Q: The target is a regulatory protein from Murinocardiopsis flavida: MRFPVDVSALTFRVAVPPREVLDFESGKPKTRADGTAQWRVGLMAMDGSEAELIRVNVPGPVTLAADESVSVVGMSCLHWSMGDRSGMSFSADRIAAAKPAASSGSASGGAK

The starting minibinder is: SDDFEAAFDAINALHEKGAKDIKNRTFLISIGGREYSVSAKNLPKAFKRYVKYSKNGKKVSKKLMKKYKRAVKLLRKHGVDLDDDDFDFDDDQ

The two are predicted to dock like this:
Amino acid sequence: MRFPVDVSALTFRVAVPPREVLDFESGKPKTRADGTAQWRVGLMAMDGSEAELIRVNVPGPVTLAADESVSVVGMSCLHWSMGDRSGMSFSADRIAAAKPAASSGSASGGAK
Amino acid sequence: SDDFEAAFDAINALHEKGAKDIKNRTFLISIGGREYSVSAKNLPKAFKRYVKYSKNGKKVSKKLMKKYKRAVKLLRKHGVDLDDDDFDFDDDQ
Repeated sequence: MRFPVDVSALTFRVAVPPREVLDFESGKPKTRADGTAQWRVGLMAMDGSEAELIRVNVPGPVTLAADESVSVVGMSCLHWSMGDRSGMSFSADRIAAAKPAASSGSASGGAK
Repeated sequence: SDDFEAAFDAINALHEKGAKDIKNRTFLISIGGREYSVSAKNLPKAFKRYVKYSKNGKKVSKKLMKKYKRAVKLLRKHGVDLDDDDFDFDDDQ
């Protein structure tokens, strides 16, 4: 069961830079159902009082540096349950460098 | 690491609840700084690589090895053909 995740109260920083997911058996890049490559990013999610490291699946390629502030679009959580164990698997439609707010900085370098 | 422990625990829980299609479940596993999508049927092979990739056997806990051994047993019960010598990296040593 997959649930949309409201991230409007959260900020994100990159903890583990994006990495391509490989299919173990073939050694080739893992593709998503739509044919895009699957990548995974470690994000520190923060709400102003708590911080938590989450791993987020995202279509790639994605270029982000450690400690970079990012925006996350279309976050969802797959809640899985296997007997008495349960857990969450996070995915996002897009993860991109947060734009410098109204600053006249060099924003063009952050695009992928 | 924690990825393998979680995967082995999931296999055990699925077995105890009579879940179907355990062997085709996939898990995301980090080995040597790379991310892999690993089916349950390939978890023993992936674990063998993880143990070998660990330098002097970054100490694989007795608890993790016990969970590994149980997971292999359960996968065989669910039709996974594990006819290679998975046990040549002796966990009792």

A: All structures and binding outcomes here come from computed predictions of the interface, not from measurements.

Q: What does E35D+K45L+A46G do? The binder's strand residue Glu35 contacts target Arg19, Val21, Leu22 and Arg40, while its helical Lys45 and Ala46 rest against target Phe24.

A: Predicted affinity is essentially unchanged. The shorter Asp35 trades a salt bridge with Arg40 for one with Arg19. Leu45 still meets Phe24, and Gly46 only grazes it. These shifts may balance out, and the starting design remains the baseline.

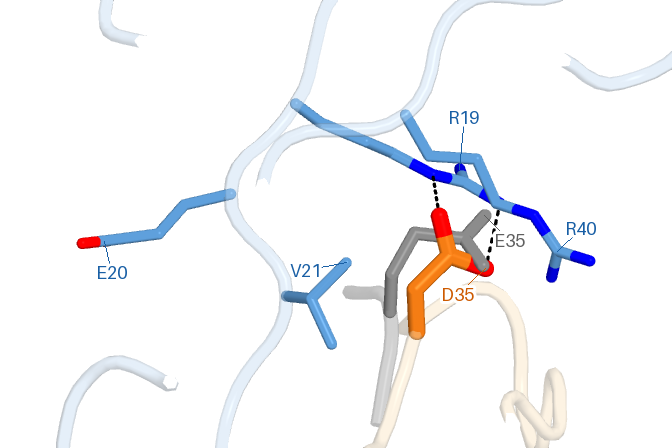
E35D in close-up with target Arg19, Val21 and Arg40, with the old side chain gray, the new one orange and target residues blue. Dashes in these pictures mark polar contacts in a single prediction; some don't hold up in repeat predictions, and the text doesn't count them.

Q: And D9Y+K17R+R49M? On the binder's first helix, Asp9 forms a salt bridge with target Arg85 and Lys17 has no stable partner. In the second, Arg49 lies against target Phe24.

A: It ranks about level and is not kept. Tyr9 loses the salt bridge but lies against Arg85 and hydrogen-bonds to target Met82 and Asp84, perhaps compensating. Arg17 reaches Met82, and Met49 maintains the Phe24 contact.

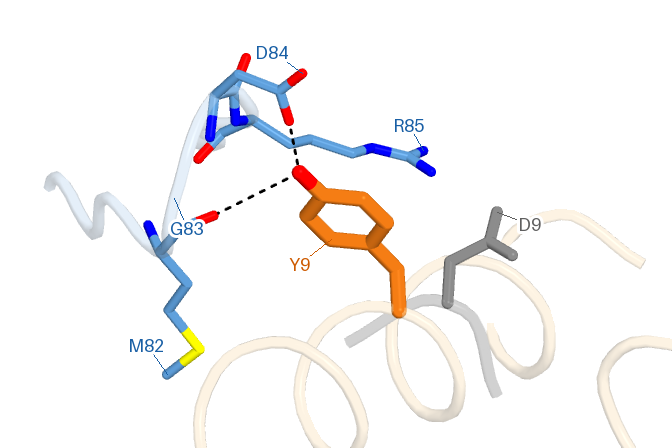
D9Y beside target Met82, Asp84 and Arg85.

Q: What about L28A+K45H+A46K? Leu28, on the binder's first strand, leans on target Arg40, while Lys45 and Ala46 flank target Phe24.

A: Predicted affinity falls sharply, and no reliable complex emerges. Lysine may be too large for the space beside Phe24, though the other replacements could contribute. The baseline stands.

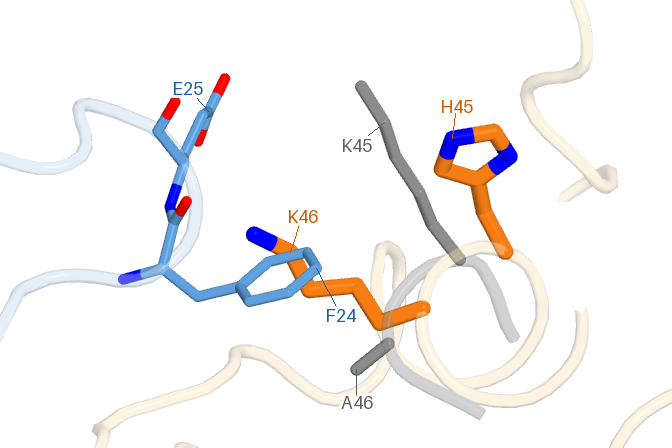
A46K and K45H overlaid on the earlier pose, near target Phe24 and Glu25.

Q: How does D9E+Y36F fare? Binder Asp9 pairs with target Arg85, and Tyr36, on the second strand, contacts target Leu22 and Phe24.

A: No real change in affinity is expected, so the baseline stays. Glu9 retains the salt bridge and Phe36 both hydrophobic contacts, suggesting that the tyrosine hydroxyl is dispensable.

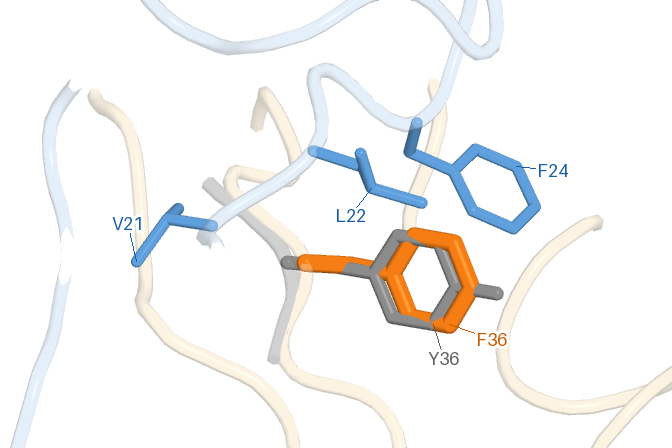
Y36F with target Val21, Leu22 and Phe24.

Q: Next is D3E+L14I+V38E. The binder's helical Asp3 pairs with target Arg55, Leu14 touches target Met82, and its strand residue Val38 meets target Phe24.

A: This is a much poorer predicted binder, with no dependable placement, and is dropped. Putting a charge against the hydrophobic Phe24 ring is the likeliest cause, although V38E is not tested alone.

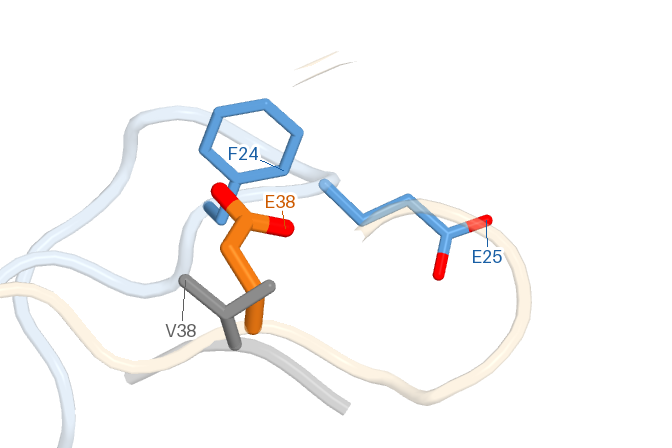
V38E superimposed on the earlier pose, beside target Phe24 and Glu25.

Q: What happens with A10F+N12E+S30E? Binder Ala10 just brushes target Met82. Neither Asn12, on the same helix, nor Ser30, on the first strand, has a lasting target contact.

A: This design is expected to enhance affinity and becomes the baseline. Phe10 settles against target Trp80, while Glu12 and Glu30 form salt bridges with target Arg85 and Arg19, respectively. Binder Glu16 also pairs with Arg85. Aromatic packing and complementary charges plausibly both help, but their shares cannot be separated.

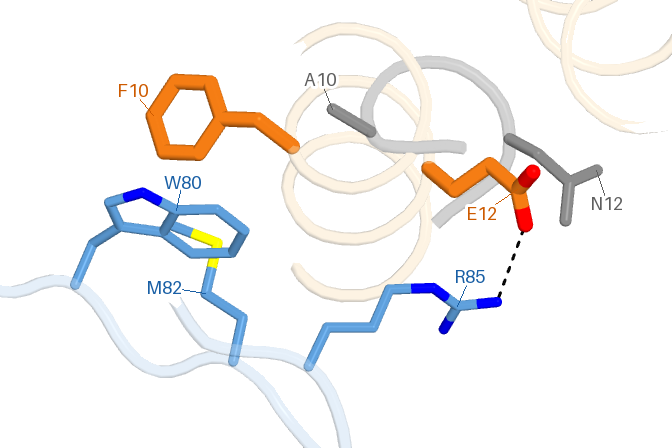
A10F and N12E facing target Trp80, Met82 and Arg85.

Q: What of S37K+A46W? Binder Ser37 makes backbone hydrogen bonds with target Leu22 and Phe24 and touches target Lys30. Ala46 sits against Phe24.

A: It ranks far worse, with no trustworthy pose, and is discarded. Lys37 could repel Lys30, and tryptophan could crowd Phe24. Either might disrupt the strand pairing.

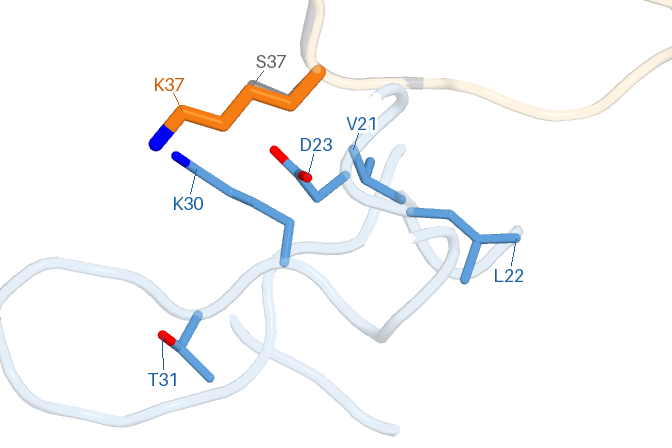
S37K laid onto the earlier pose, near target Leu22, Asp23 and Lys30.

Q: And E12K+E30K+A46H? Binder Glu12 and Glu30 pair with target Arg85 and Arg19, and Ala46 adjoins target Phe24.

A: A large loss of affinity is predicted, and the binding arrangement becomes uncertain. Both charge reversals would turn attraction into repulsion, while histidine adds bulk beside Phe24. The baseline holds.

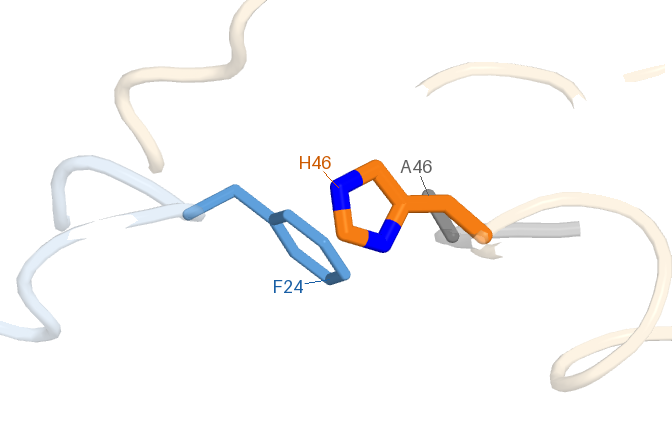
A46H placed on the earlier pose, next to target Phe24.

Q: How about I29A+E35D? On the binder's strands, Ile29 grazes target Arg40, and Glu35 now forms salt bridges with both target Arg19 and Arg40.

A: Predicted affinity rises, and both replacements carry forward. Ala29 has no steady contact, and Asp35 keeps both bridges. Binder Ile31 gains contact with target Phe24, while Asp3 loses target Arg55 and Leu28 leaves Arg40. The smaller side chains may let the sheet settle differently. E35D appeared earlier without a net gain, so any benefit may depend on context.

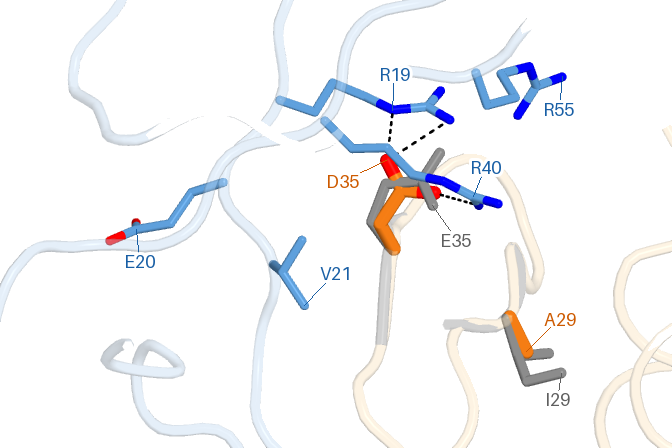
E35D and I29A near target Arg19, Val21, Arg40 and Arg55.

Q: What comes of K17A+G33D+K45R? Binder Lys17 has no stable partner, loop residue Gly33 hydrogen-bonds through its backbone to target Arg19, and Lys45 touches target Phe24.

A: The result is a better predicted binder and the new baseline. Ala17 skims target Met82, while Asp33 and Arg45 preserve the old contacts, so the contacts do not explain the gain. A more negative binder may suit this arginine-rich surface.

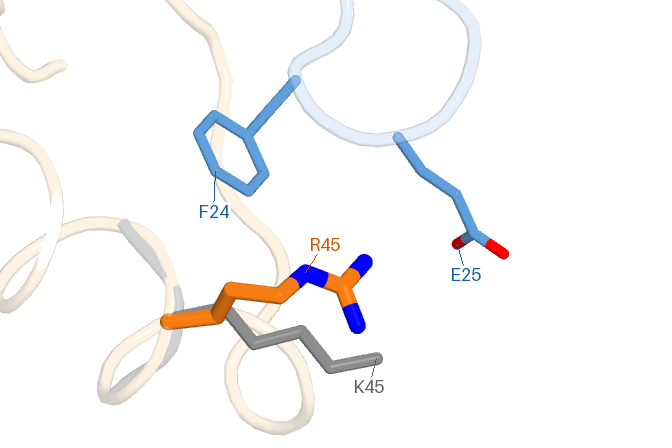
K45R alongside target Phe24 and Glu25.

Q: Now consider E12Q+L28W+A29I. Binder Glu12 pairs with target Arg85, Leu28 now rests on target Val21, and Ala29 lightly touches target Arg40.

A: It is expected to reduce affinity greatly and is set aside. Gln12 stays against Arg85 but loses the salt bridge. Trp28 reaches additional target residues, Gln38 and Asn57, and Ile29 only grazes Arg40. The lost charge or added bulk may outweigh the wider contact.

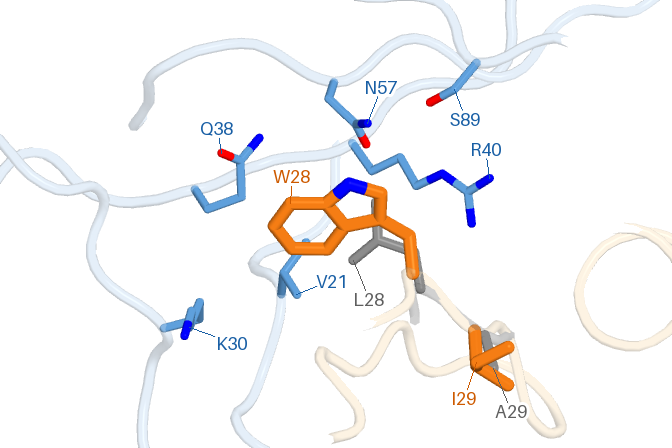
L28W and A29I with target Val21, Gln38, Arg40 and Asn57.

Q: What about F10I+E30S+D35E? Binder Phe10 lies against target Trp80. Glu30 bridges target Arg19 and Arg55, and Asp35 bridges Arg19 and Arg40.

A: Predicted affinity drops steeply, leaving the baseline in place. Ile10 still touches Trp80 and Glu35 retains its bridges, but Ser30 offers only a hydrogen bond to Arg55. Losing that acid is the clearest suspect, although isoleucine may also be a poor substitute for the ring.

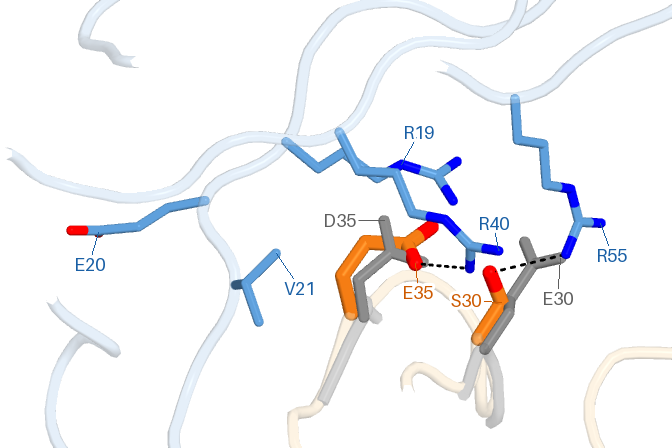
D35E and E30S among target Arg19, Arg40 and Arg55.

Q: And A17I+D35A+A46I? Binder Ala17 brushes target Met82, Asp35 pairs with target Arg19 and Arg40, and Ala46 contacts target Phe24.

A: This design ranks much worse, yields no convincing complex and is not adopted. Alanine cannot replace the salt bridges at 35. Every enlargement at 46 has also accompanied a large loss, suggesting a tight space, though always alongside other replacements.

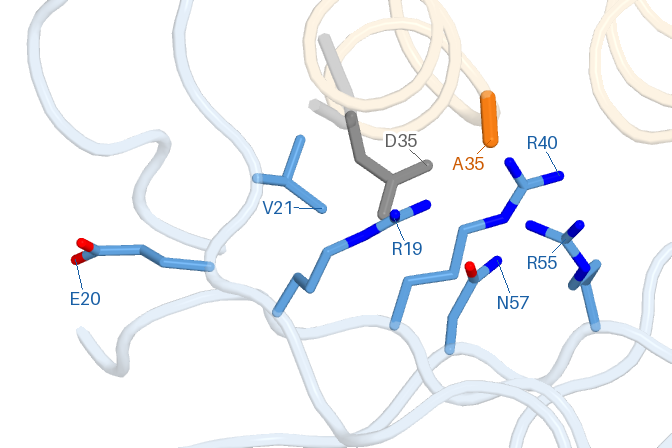
D35A overlaid on the earlier pose, near target Arg19, Val21 and Arg40.

Q: How does D9K+I31V+R45E compare? Binder Asp9 touches target Trp80 and pairs with target Arg85. Ile31 and Arg45 both contact target Phe24.

A: It is a poorer predicted binder, so the baseline stays. Lys9 keeps its neighbors but puts positive charge beside Arg85. The shorter Val31 no longer reaches Phe24, whereas Glu45 still does. Repulsion and lost packing could both contribute.

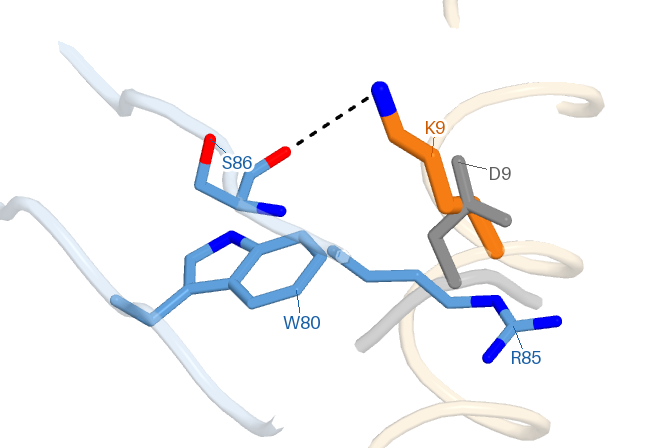
D9K beside target Trp80 and Arg85.

Q: What does F10E+D33G do? Binder Phe10 rests on target Trp80, and the backbone of Asp33 hydrogen-bonds to target Arg19.

A: Predicted affinity falls, and neither replacement is kept. Both contacts survive, but binder Asp9 loses its salt bridge with target Arg85. Glutamate probably suits the tryptophan ring less well than phenylalanine, and losing the charge at 33 may also matter.

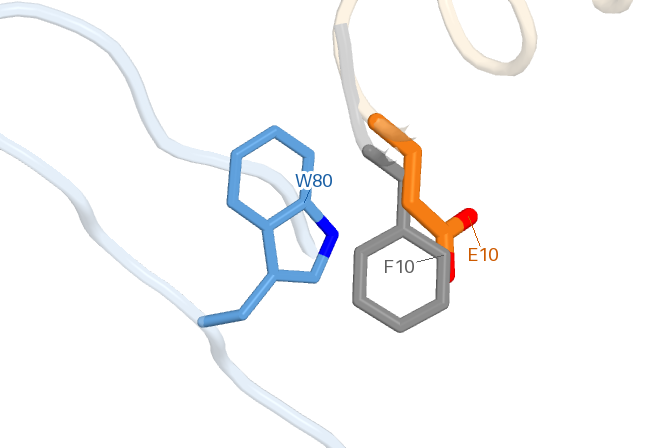
F10E against target Trp80.

Q: What about L28F+E30P+R34N? On the binder's strands, Leu28 touches target Val21, Glu30 pairs with target Arg19 and Arg55, and Arg34 skims target Arg19 and Leu22.

A: It ranks far below the baseline and is dropped. Phe28 extends to target Gln38, Arg40 and Asn57, and Asn34 meets Leu22. However, Pro30 forms no salt bridges, and binder Asp35 loses its bridge to Arg40. Proline may distort the strand as well as remove a useful charge.

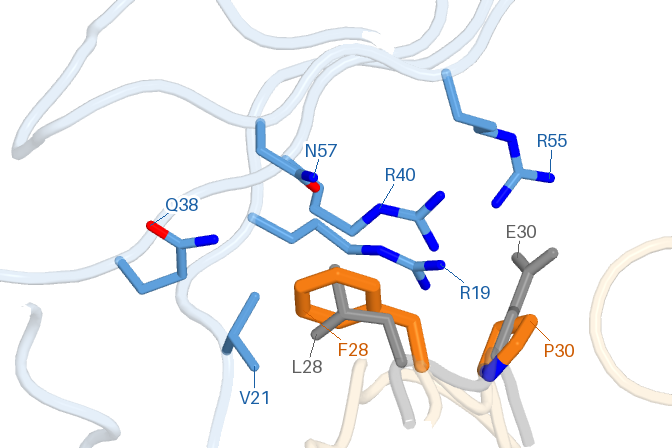
L28F and E30P with target Arg19, Val21, Arg40 and Arg55.

Q: And D9L+I31F+R70Y? Binder Asp9 contacts target Trp80 and Arg85, Ile31 meets target Phe24, and Arg70, on the third helix, has no steady target contact.

A: It is expected to reduce affinity substantially and is not kept. Leu9 loses the salt bridge and only grazes its neighbors, Phe31 still touches Phe24, and Tyr70 gains no partner. Unlike tyrosine earlier, leucine at 9 offers no compensating hydrogen bonds. A larger residue at 31 may also fit badly.

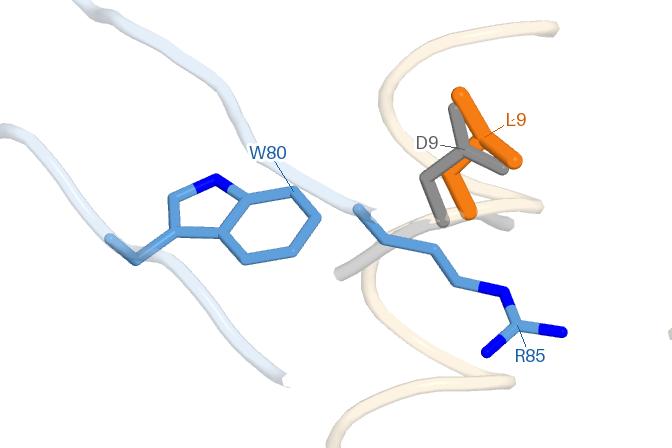
D9L near target Trp80 and Arg85.

Q: Which design is best overall?

A: The one carrying A10F+N12E+K17A+I29A+S30E+G33D+E35D+K45R. It has a confidently modelled interface and ranks far better than the start: SDDFEAAFDFIEALHEAGAKDIKNRTFLAEIGDRDYSVSAKNLPRAFKRYVKYSKNGKKVSKKLMKKYKRAVKLLRKHGVDLDDDDFDFDDDQ

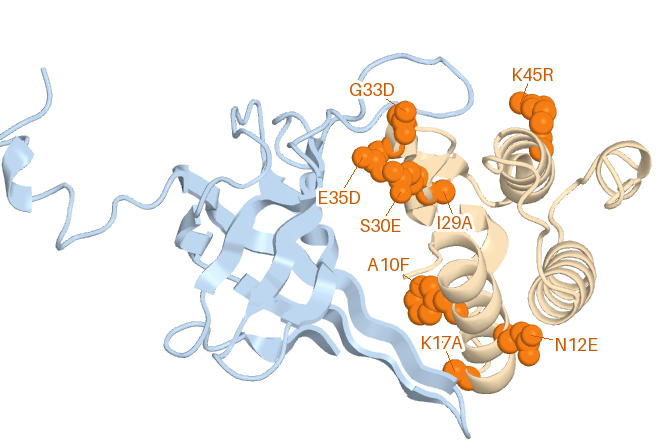
The final complex, with the target pale blue, the binder pale orange and side chains that differ from the start as orange spheres.

Q: What does this target want from a binder?

A: The predictions favor a strand whose positions 35 and 37 pair with the backbone of target Leu22 and Phe24. Binder Ile31, Val38 and an aromatic residue at 36 surround the Phe24 ring, together with Asn42, a small residue at 46 and long side chains at 45 and 49.

They also favor acids facing the target's arginines: binder Glu30 for Arg19 and Arg55, Asp35 for Arg19 and Arg40, and Asp9, Glu12 and Glu16 for Arg85. Binder Phe10 suits target Trp80, with Ala13 against Trp80 and Met82.

The predictions disfavor removing the acids at 12, 30 and 35, placing lysine opposite target arginines or Lys30, charging position 38, enlarging 46, and swapping Leu28 for alanine or an aromatic residue. Because the replacements come in groups, each single-position preference remains an inference.